Side-chain changes in a minibinder against a Dyadobacter Panacea domain protein

The starting design was a minibinder of 77 residues, set against an antitoxin SocA-like Panacea domain-containing protein from Dyadobacter. All structures and binding outcomes in this document are computational predictions, not measurements.

Target sequence: MKIDENRMELINILLYVISKLGTADYHKIFKILYFAEQEHIRRFGQKLLNDDYVAMKYGPVPSNAYDILKSVSNGDLNNYFCLAGEHSFKAVSEPNLDYLSESEVSCINNSIESFGSLTFSERTDKSHDDAYNAVKLNHKMDIFEIGRVGGASEDTLHYLQENLETKRMFK

Starting binder sequence: MSLKERAKIAGEEARKLFGEENIIRIRVVPDLEGRPQLVLRVDEKAVDLRDLPRRLRNLRLIRVEERGEIVIIHIEL

Backbone model:
Amino acid sequence: MKIDENRMELINILLYVISKLGTADYHKIFKILYFAEQEHIRRFGQKLLNDDYVAMKYGPVPSNAYDILKSVSNGDLNNYFCLAGEHSFKAVSEPNLDYLSESEVSCINNSIESFGSLTFSERTDKSHDDAYNAVKLNHKMDIFEIGRVGGASEDTLHYLQENLETKRMFK
Amino acid sequence: MSLKERAKIAGEEARKLFGEENIIRIRVVPDLEGRPQLVLRVDEKAVDLRDLPRRLRNLRLIRVEERGEIVIIHIEL
């Protein structure tokens, strides 16, 4: 059966983030990715994750990445991750960087450097931005609002629309 | 020409050169300067590295990376 390449891209992004953080819980992993997403849109007019962010109680959560990490708790993906606590993970293999672009690595590294030492409360407060507050709890966030709060210009957001249409051609 | 049109042309050319069944993944990603690239993951059996620059002369080849059973090809859009 053909491997789901989008799933492999998400697994390797998660491996990269967790490897850089060492041991990390869901909240830290997802806020690092959310802030990296904002920078990636601002700098490049493209999404970082091929995933949707949902406004959950303690901030934005990428839905498919969340499902991947939940499956680790069910005994799946043990060649990539192991539990380090009820809600914490370690990477047990190296990320395959062929699944990550240079732009994705750059923005993830910057997010870890800028936000990796924040407390849970500080990450929560920063992530409860205008894009988060624009939707009801447990509803999908608007990627254009995510980009806007991250500092993307209107010209950049217009280019984001073009990139989303372009990426659809290659699913 | 729009990004969408350039990507469509490059993707169609790649499918002709390698065969659609041999292209594992196509991504549109930026370089660090924001320039869009088409990045292909192609089955190694469909690629002759010695002849690749000539066969891709109608595309703006950036780099090629060997990964055992696959080859990764970067094309400027």

The binder's first helix lay along the target's C-terminal helix, from Tyr159 to Phe170, while its first strand ran across the site. Binder Ala7, Ile26, Val28 and Leu38 gathered around target Phe170, and binder Pro30 sat near target Phe44. The rest of the interface was largely polar, with binder Arg25, Arg27, Arg41 and Arg67 facing the target's acidic Glu5, Glu9, Asp98 and Glu104. Each design below was made from, and compared with, the parent, meaning the highest-ranked design up to that point.

1. Lys8→Met with Arg41→Lys ranked about level with the parent and was not kept. In the first helix, Met8 lay against target Met169 as the lysine had. On the second strand, Lys41 retained the salt bridge to target Glu5 and the hydrogen bond to Tyr99, though it no longer rested against that tyrosine. Binder Arg27 also lost its hydrogen bond to the Tyr99 backbone. Conserving the charge at 41 may have been enough to absorb these losses.

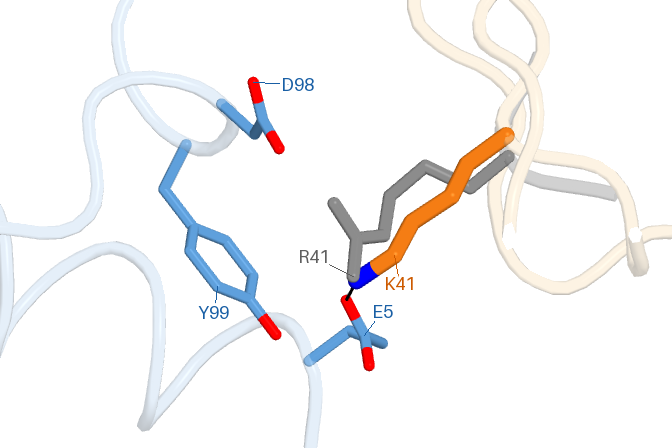
Arg41→Lys is shown near target Glu5, Asp98 and Tyr99, with the old side chain in gray, the new one in orange and target residues in blue. Each close-up shows one of several predicted models, with close polar atoms joined by dashes; some don't hold up in repeat predictions, and the text doesn't count them.

2. Arg25→His with Leu38→Met left computed binding essentially unchanged, and the parent stayed. His25, on the first strand, still touched target Glu5 and replaced the salt bridge to Glu9 with a hydrogen bond. Met38, on the second strand, took over the leucine's contact with target Phe170. The backbone of binder Val28 gained a hydrogen bond to target Gln46, while Pro30 lost touch with Gln46 and Ser103. A full positive charge at 25 therefore seemed dispensable in this setting.

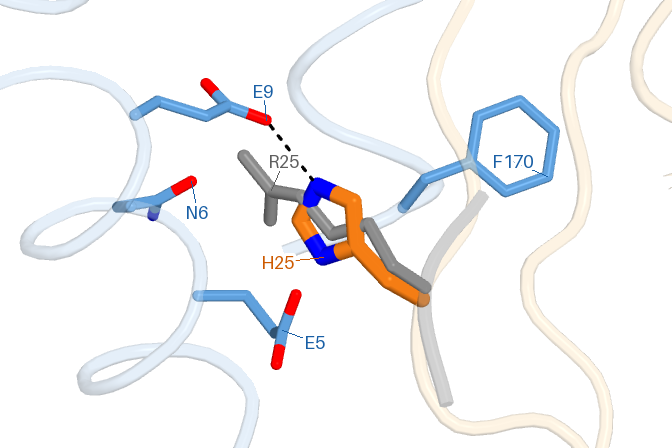
Arg25→His is shown with target Glu5, Asn6, Glu9 and Phe170.

3. Lys8→Ile with Arg25→Thr ranked far lower. The complex could not be modelled reliably, so the new contacts are unknown. Threonine is probably too short to reach target Glu9 as the arginine did, and β-branched isoleucine is less suited to a helix than lysine. Either change could have been responsible.

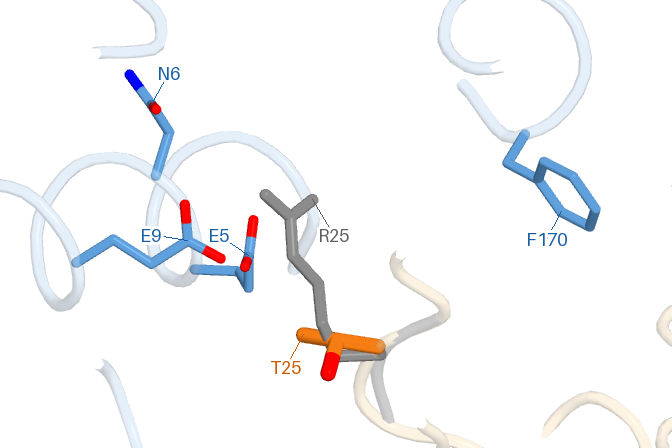
Arg25→Thr is shown among target Glu5, Asn6, Glu9 and Phe170.

4. Arg25→Tyr with Arg27→Met was strongly disfavored by the calculation, which found no trustworthy binding arrangement. In the parent, both arginines formed salt bridges with target Glu9, and Arg27 also reached Glu104 and the Tyr99 backbone. Removing both charges plausibly left this acidic patch short of partners.

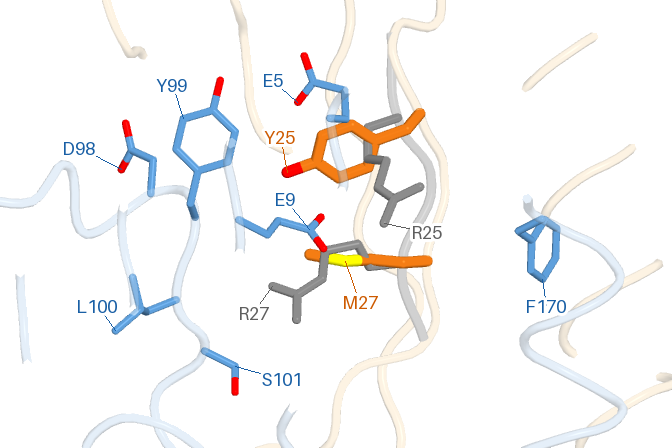
Arg25→Tyr and Arg27→Met are laid onto the parent's pose, near target Glu5, Glu9, Tyr99 and Ser101.

5. With Pro30→Ala and Leu32→Glu, computed binding went down. Pro30, on the first strand, had touched target His40, Phe44, Gln46 and Ser103. Alanine kept only the packing against Phe44, but added a backbone hydrogen bond to Ser103. In the following loop, Glu32 exchanged the leucine's packing against target Glu102 for a backbone hydrogen bond. Lost nonpolar surface, or an acid placed beside an acid, may have outweighed the new bonds.

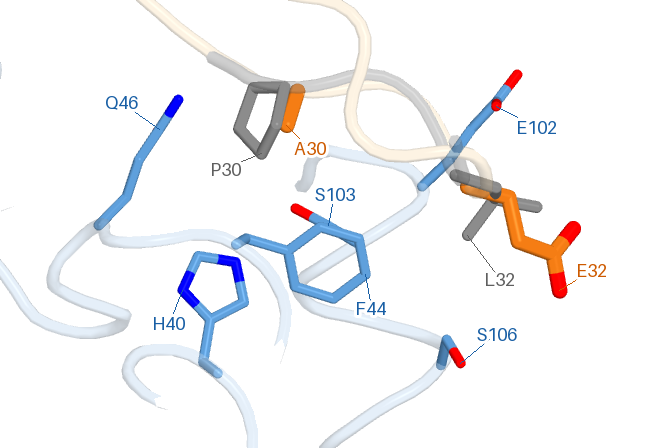
Pro30→Ala and Leu32→Glu are shown with target His40, Phe44, Gln46, Glu102 and Ser103.

6. Leu3→Ile with Arg27→Asn was expected to reduce affinity sharply. Leu3, in the first helix, had nestled among target Tyr159, Glu162, Asn163 and Thr166, with a backbone hydrogen bond to Glu162. Its isomer touched only Tyr159. Asn27 formed a hydrogen bond to target Lys167 but gave up the salt bridges to Glu9 and Glu104. A new salt bridge from binder Lys4 to target Glu165 evidently did not compensate for weakening two separate regions.

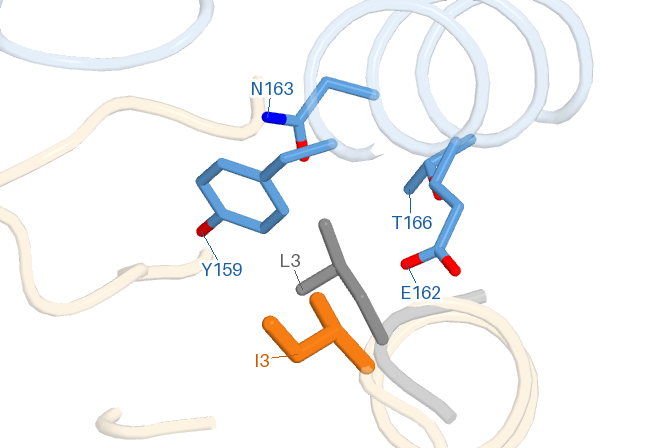
Leu3→Ile is shown with target Tyr159, Glu162, Asn163 and Thr166.

7. The design carrying Ala7→Val and Pro30→Phe ranked well below the parent. Val7, in the first helix, added target Thr166 to its contact with Phe170. Phe30 kept target Phe44 and Gln46 and reached Tyr159, but left His40 and Ser103. Meanwhile binder Leu3 lost its hold on target Glu162 and Asn163. The added bulk at one or both positions may have displaced the helix.

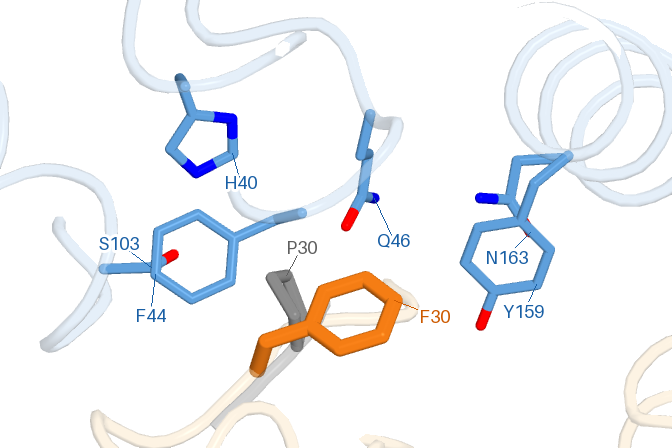
Pro30→Phe is shown near target His40, Phe44, Gln46, Ser103 and Tyr159.

8. Computed binding fell steeply with Leu32→Phe and Arg41→Tyr, and no dependable model of the complex emerged. Unlike the lysine of design 1, tyrosine at 41 could not form a salt bridge with target Glu5. That is one plausible cause, although a rigid ring at 32 might also have fitted poorly beside target Glu102.

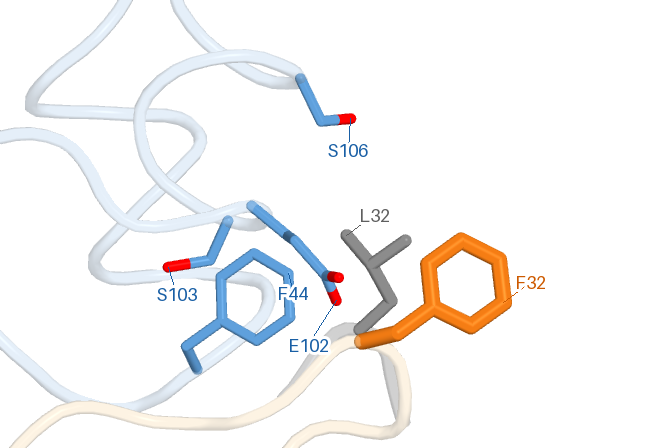
Leu32→Phe is shown beside target Phe44, Glu102, Ser103 and Ser106.

9. Leu3→Arg with Gly34→Asp was heavily disfavored, and the binder's placement became uncertain. Arginine put a long, charged chain where leucine had fitted against the target's C-terminal helix. Gly34, on the second strand, had only grazed target Phe44 and Tyr159, so aspartate would have introduced a charge near aromatic rings and restricted the backbone. The two effects could not be separated.

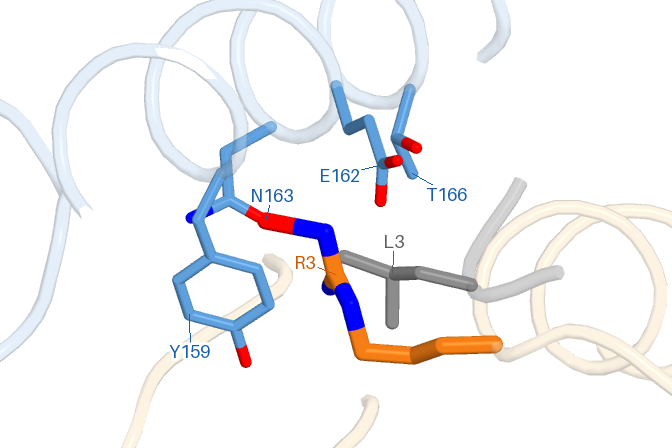
Leu3→Arg is shown with target Tyr159, Glu162, Asn163 and Thr166.

10. Ala7→Val with Ile24→Asp ranked much lower. Val7 touched target Thr166 and Met169 as well as Phe170, yet binder Leu3 again lost Asn163, as in design 7, which hinted at crowding. On the first strand, Ile24 had leaned on target Glu5, whereas Asp24 scarcely met it, perhaps through charge repulsion. Binder Arg25 and Arg27 also lost their packing against target Glu5 and Glu9, respectively.

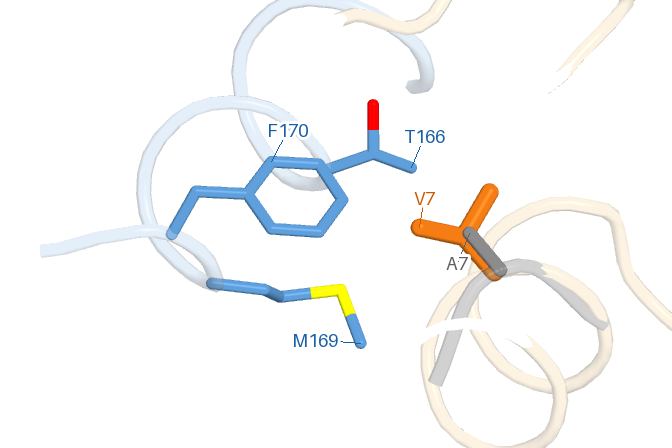
Ala7→Val is shown against target Thr166, Met169 and Phe170.

11. A large drop in affinity was predicted for Arg25→Ile with Arg67→Tyr. The calculation produced no credible complex to inspect. The changes removed the side chains that formed salt bridges with target Glu9 and, from the third strand, with target Asp98. Losing charge complementarity at both sites was a likely explanation.

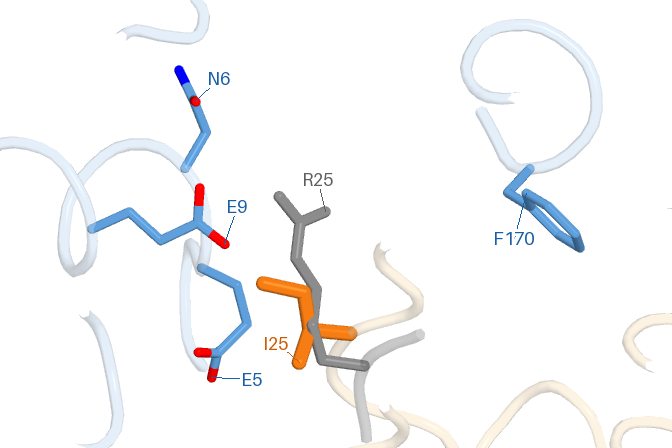
Arg25→Ile is shown near target Glu5, Asn6, Glu9 and Phe170.

12. Arg25→Lys with Pro36→Phe ranked lower. Lys25 stayed against target Glu5 but hydrogen-bonded to Asn6 instead of pairing with Glu9, so keeping the charge did not keep the interaction. On the second strand, Pro36 had merely brushed target Tyr159, while Phe36 pressed against both Tyr159 and Gln46. Binder Val28 gained its backbone bond to Gln46, but Leu3 lost target Asn163 and Thr166, and Pro30 lost His40. The ring may have made its contacts at its neighbors' expense.

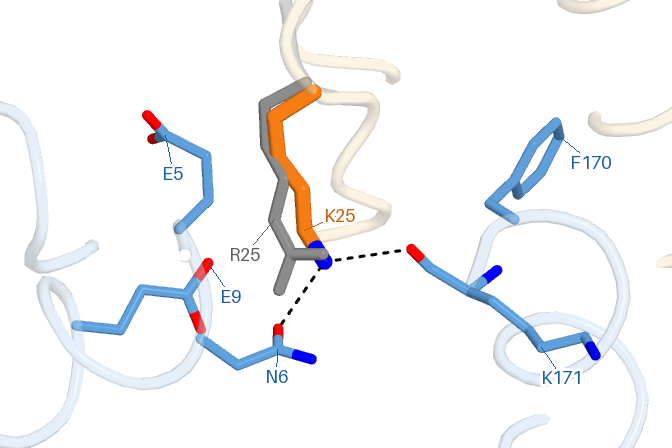
Arg25→Lys is shown with target Glu5, Asn6, Glu9, Phe170 and Lys171.

13. Pro30→Val with Leu38→Met was expected to enhance affinity, and this design became the parent. Val30 touched fewer target residues than proline but kept Phe44 and made a backbone hydrogen bond to Ser103. Met38 stayed against target Phe170, and the backbone of binder Val28 bonded to target Gln46. Valine suits a strand and offers more nonpolar surface than alanine without the bulk of phenylalanine. Since Met38 had brought no net gain in design 2, valine was the likelier contributor, though it was never tested alone.

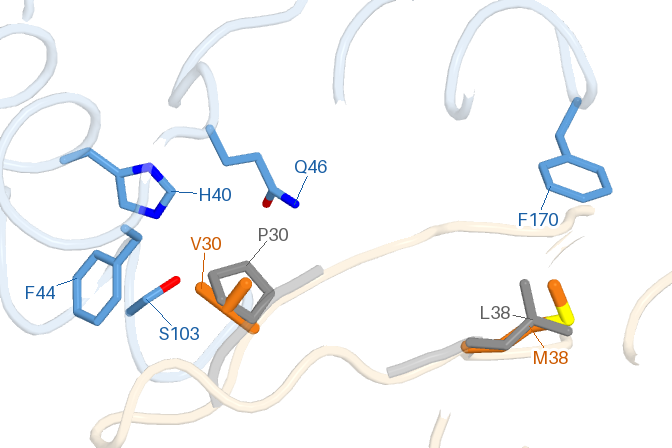
Pro30→Val and Leu38→Met are shown with target His40, Phe44, Gln46, Ser103 and Phe170.

14. Val29→Leu with Glu44→Arg made no clear difference to the ranking, so neither was kept from this design. Val29, on the first strand, had rested on target Ser101, while leucine made only glancing contact with Gln46, Ser101 and Glu104. Binder position 44 lay in a loop and had no lasting contact with the target in either form, so its reversed charge had no direct partner there.

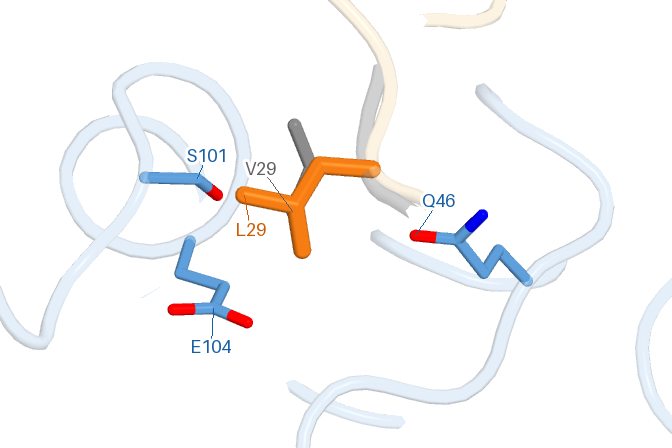
Val29→Leu is shown near target Gln46, Ser101 and Glu104.

15. When Val29→Leu was paired with Gln37→Tyr, computed binding went up, and both changes passed into the new parent. Leu29 made the same light contacts as in design 14. On the second strand, Gln37 had made no persistent contact, whereas Tyr37 just reached target Ser101. Binder Val30 also settled against target Gln46. Comparison with design 14 pointed to the tyrosine, alone or together with Leu29, but such faint contacts did not fully explain the gain.

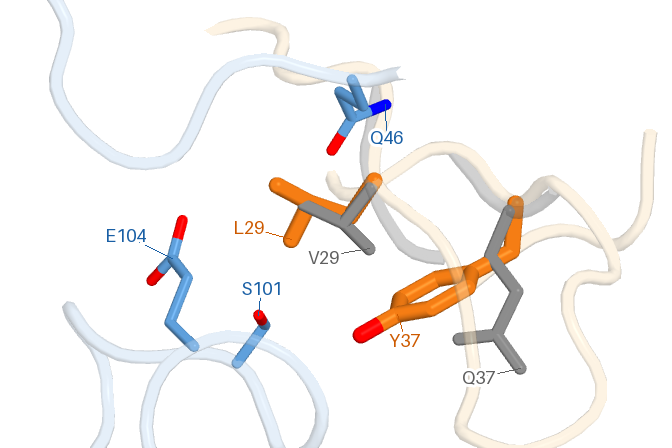
Val29→Leu and Gln37→Tyr are shown with target Gln46, Ser101 and Glu104.

16. Ile24→Arg with Val42→Ile was neither favored nor disfavored, and the parent was retained. Arg24 only skimmed target Glu5, where isoleucine had rested against it, and formed no salt bridge despite its opposite charge. Binder position 42, on the second strand, remained out of steady contact with the target.

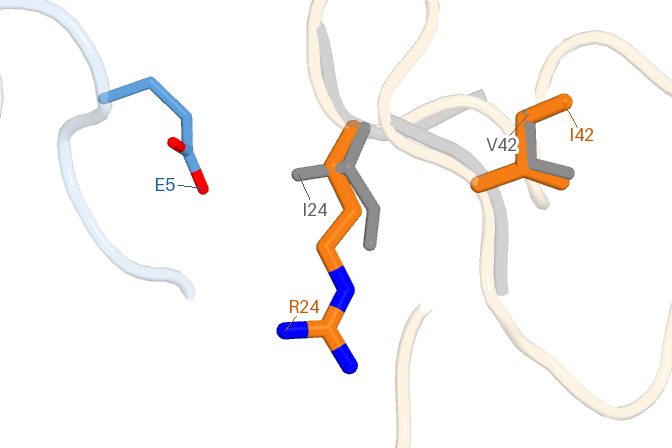
Ile24→Arg and Val42→Ile are shown with target Glu5.

17. Ile24→Arg with Ile70→Val ranked about the same as the parent and was also set aside. This time Arg24 lay against target Glu5, again without a salt bridge. Position 70, on the binder's fourth strand, made no regular contact before or after. Position 24 thus appeared to accept arginine without benefiting from it.

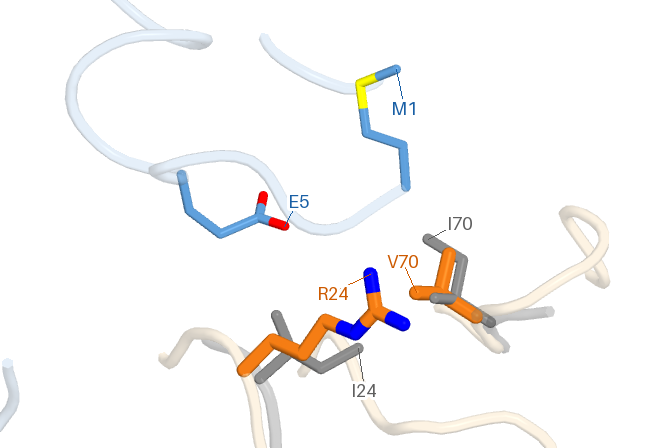
Ile24→Arg and Ile70→Val are shown with target Met1 and Glu5.

Design 15 was the best overall. It carried Val29→Leu, Pro30→Val, Gln37→Tyr and Leu38→Met, ranked higher than the starting design, and had a confidently predicted interface.

Final binder sequence: MSLKERAKIAGEEARKLFGEENIIRIRVLVDLEGRPYMVLRVDEKAVDLRDLPRRLRNLRLIRVEERGEIVIIHIEL

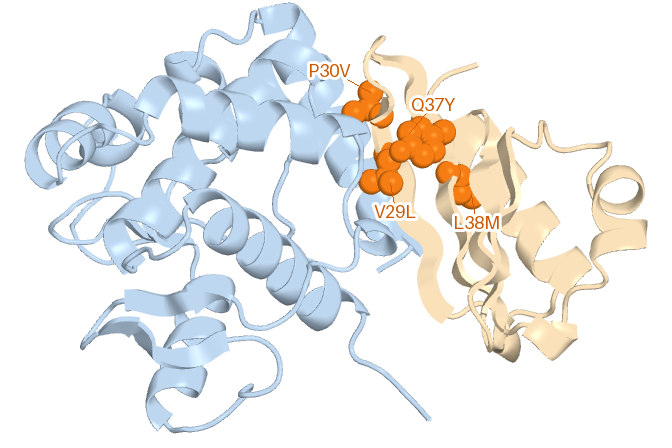
The whole final complex is shown with the target in pale blue, the binder in pale orange and the side chains that differ from the start as orange spheres.

For this target, the predictions favored a binder with closely fitted nonpolar patches and well-placed positive charges, although the paired changes make each single-position preference an inference. Along the target's C-terminal helix, they favored leucine at binder position 3 and a small alanine at 7, with Ile26, Val28 and methionine or leucine at 38 around target Phe170. Near target Phe44, the preferred arrangement was valine at 30 and leucine at 32, with the binder's strand backbone hydrogen-bonded to target Gln46 and Ser103. Leu29 and Tyr37 were favored together near target Ser101.

On the acidic side, the predictions favored keeping binder Arg27 for target Glu9 and Glu104, Arg67 for Asp98, and arginine or lysine at 41 for Glu5. Position 25 appeared to need a side chain able to bond to Glu9, as arginine and histidine did. The calculated outcomes argued against stripping these polar partners, placing acids at 24, 32 or 34, and adding bulk at 7 or aromatic rings at 30, 32 or 36. New contacts were no guarantee of better predicted binding, particularly when they came with a loosening of binder Leu3.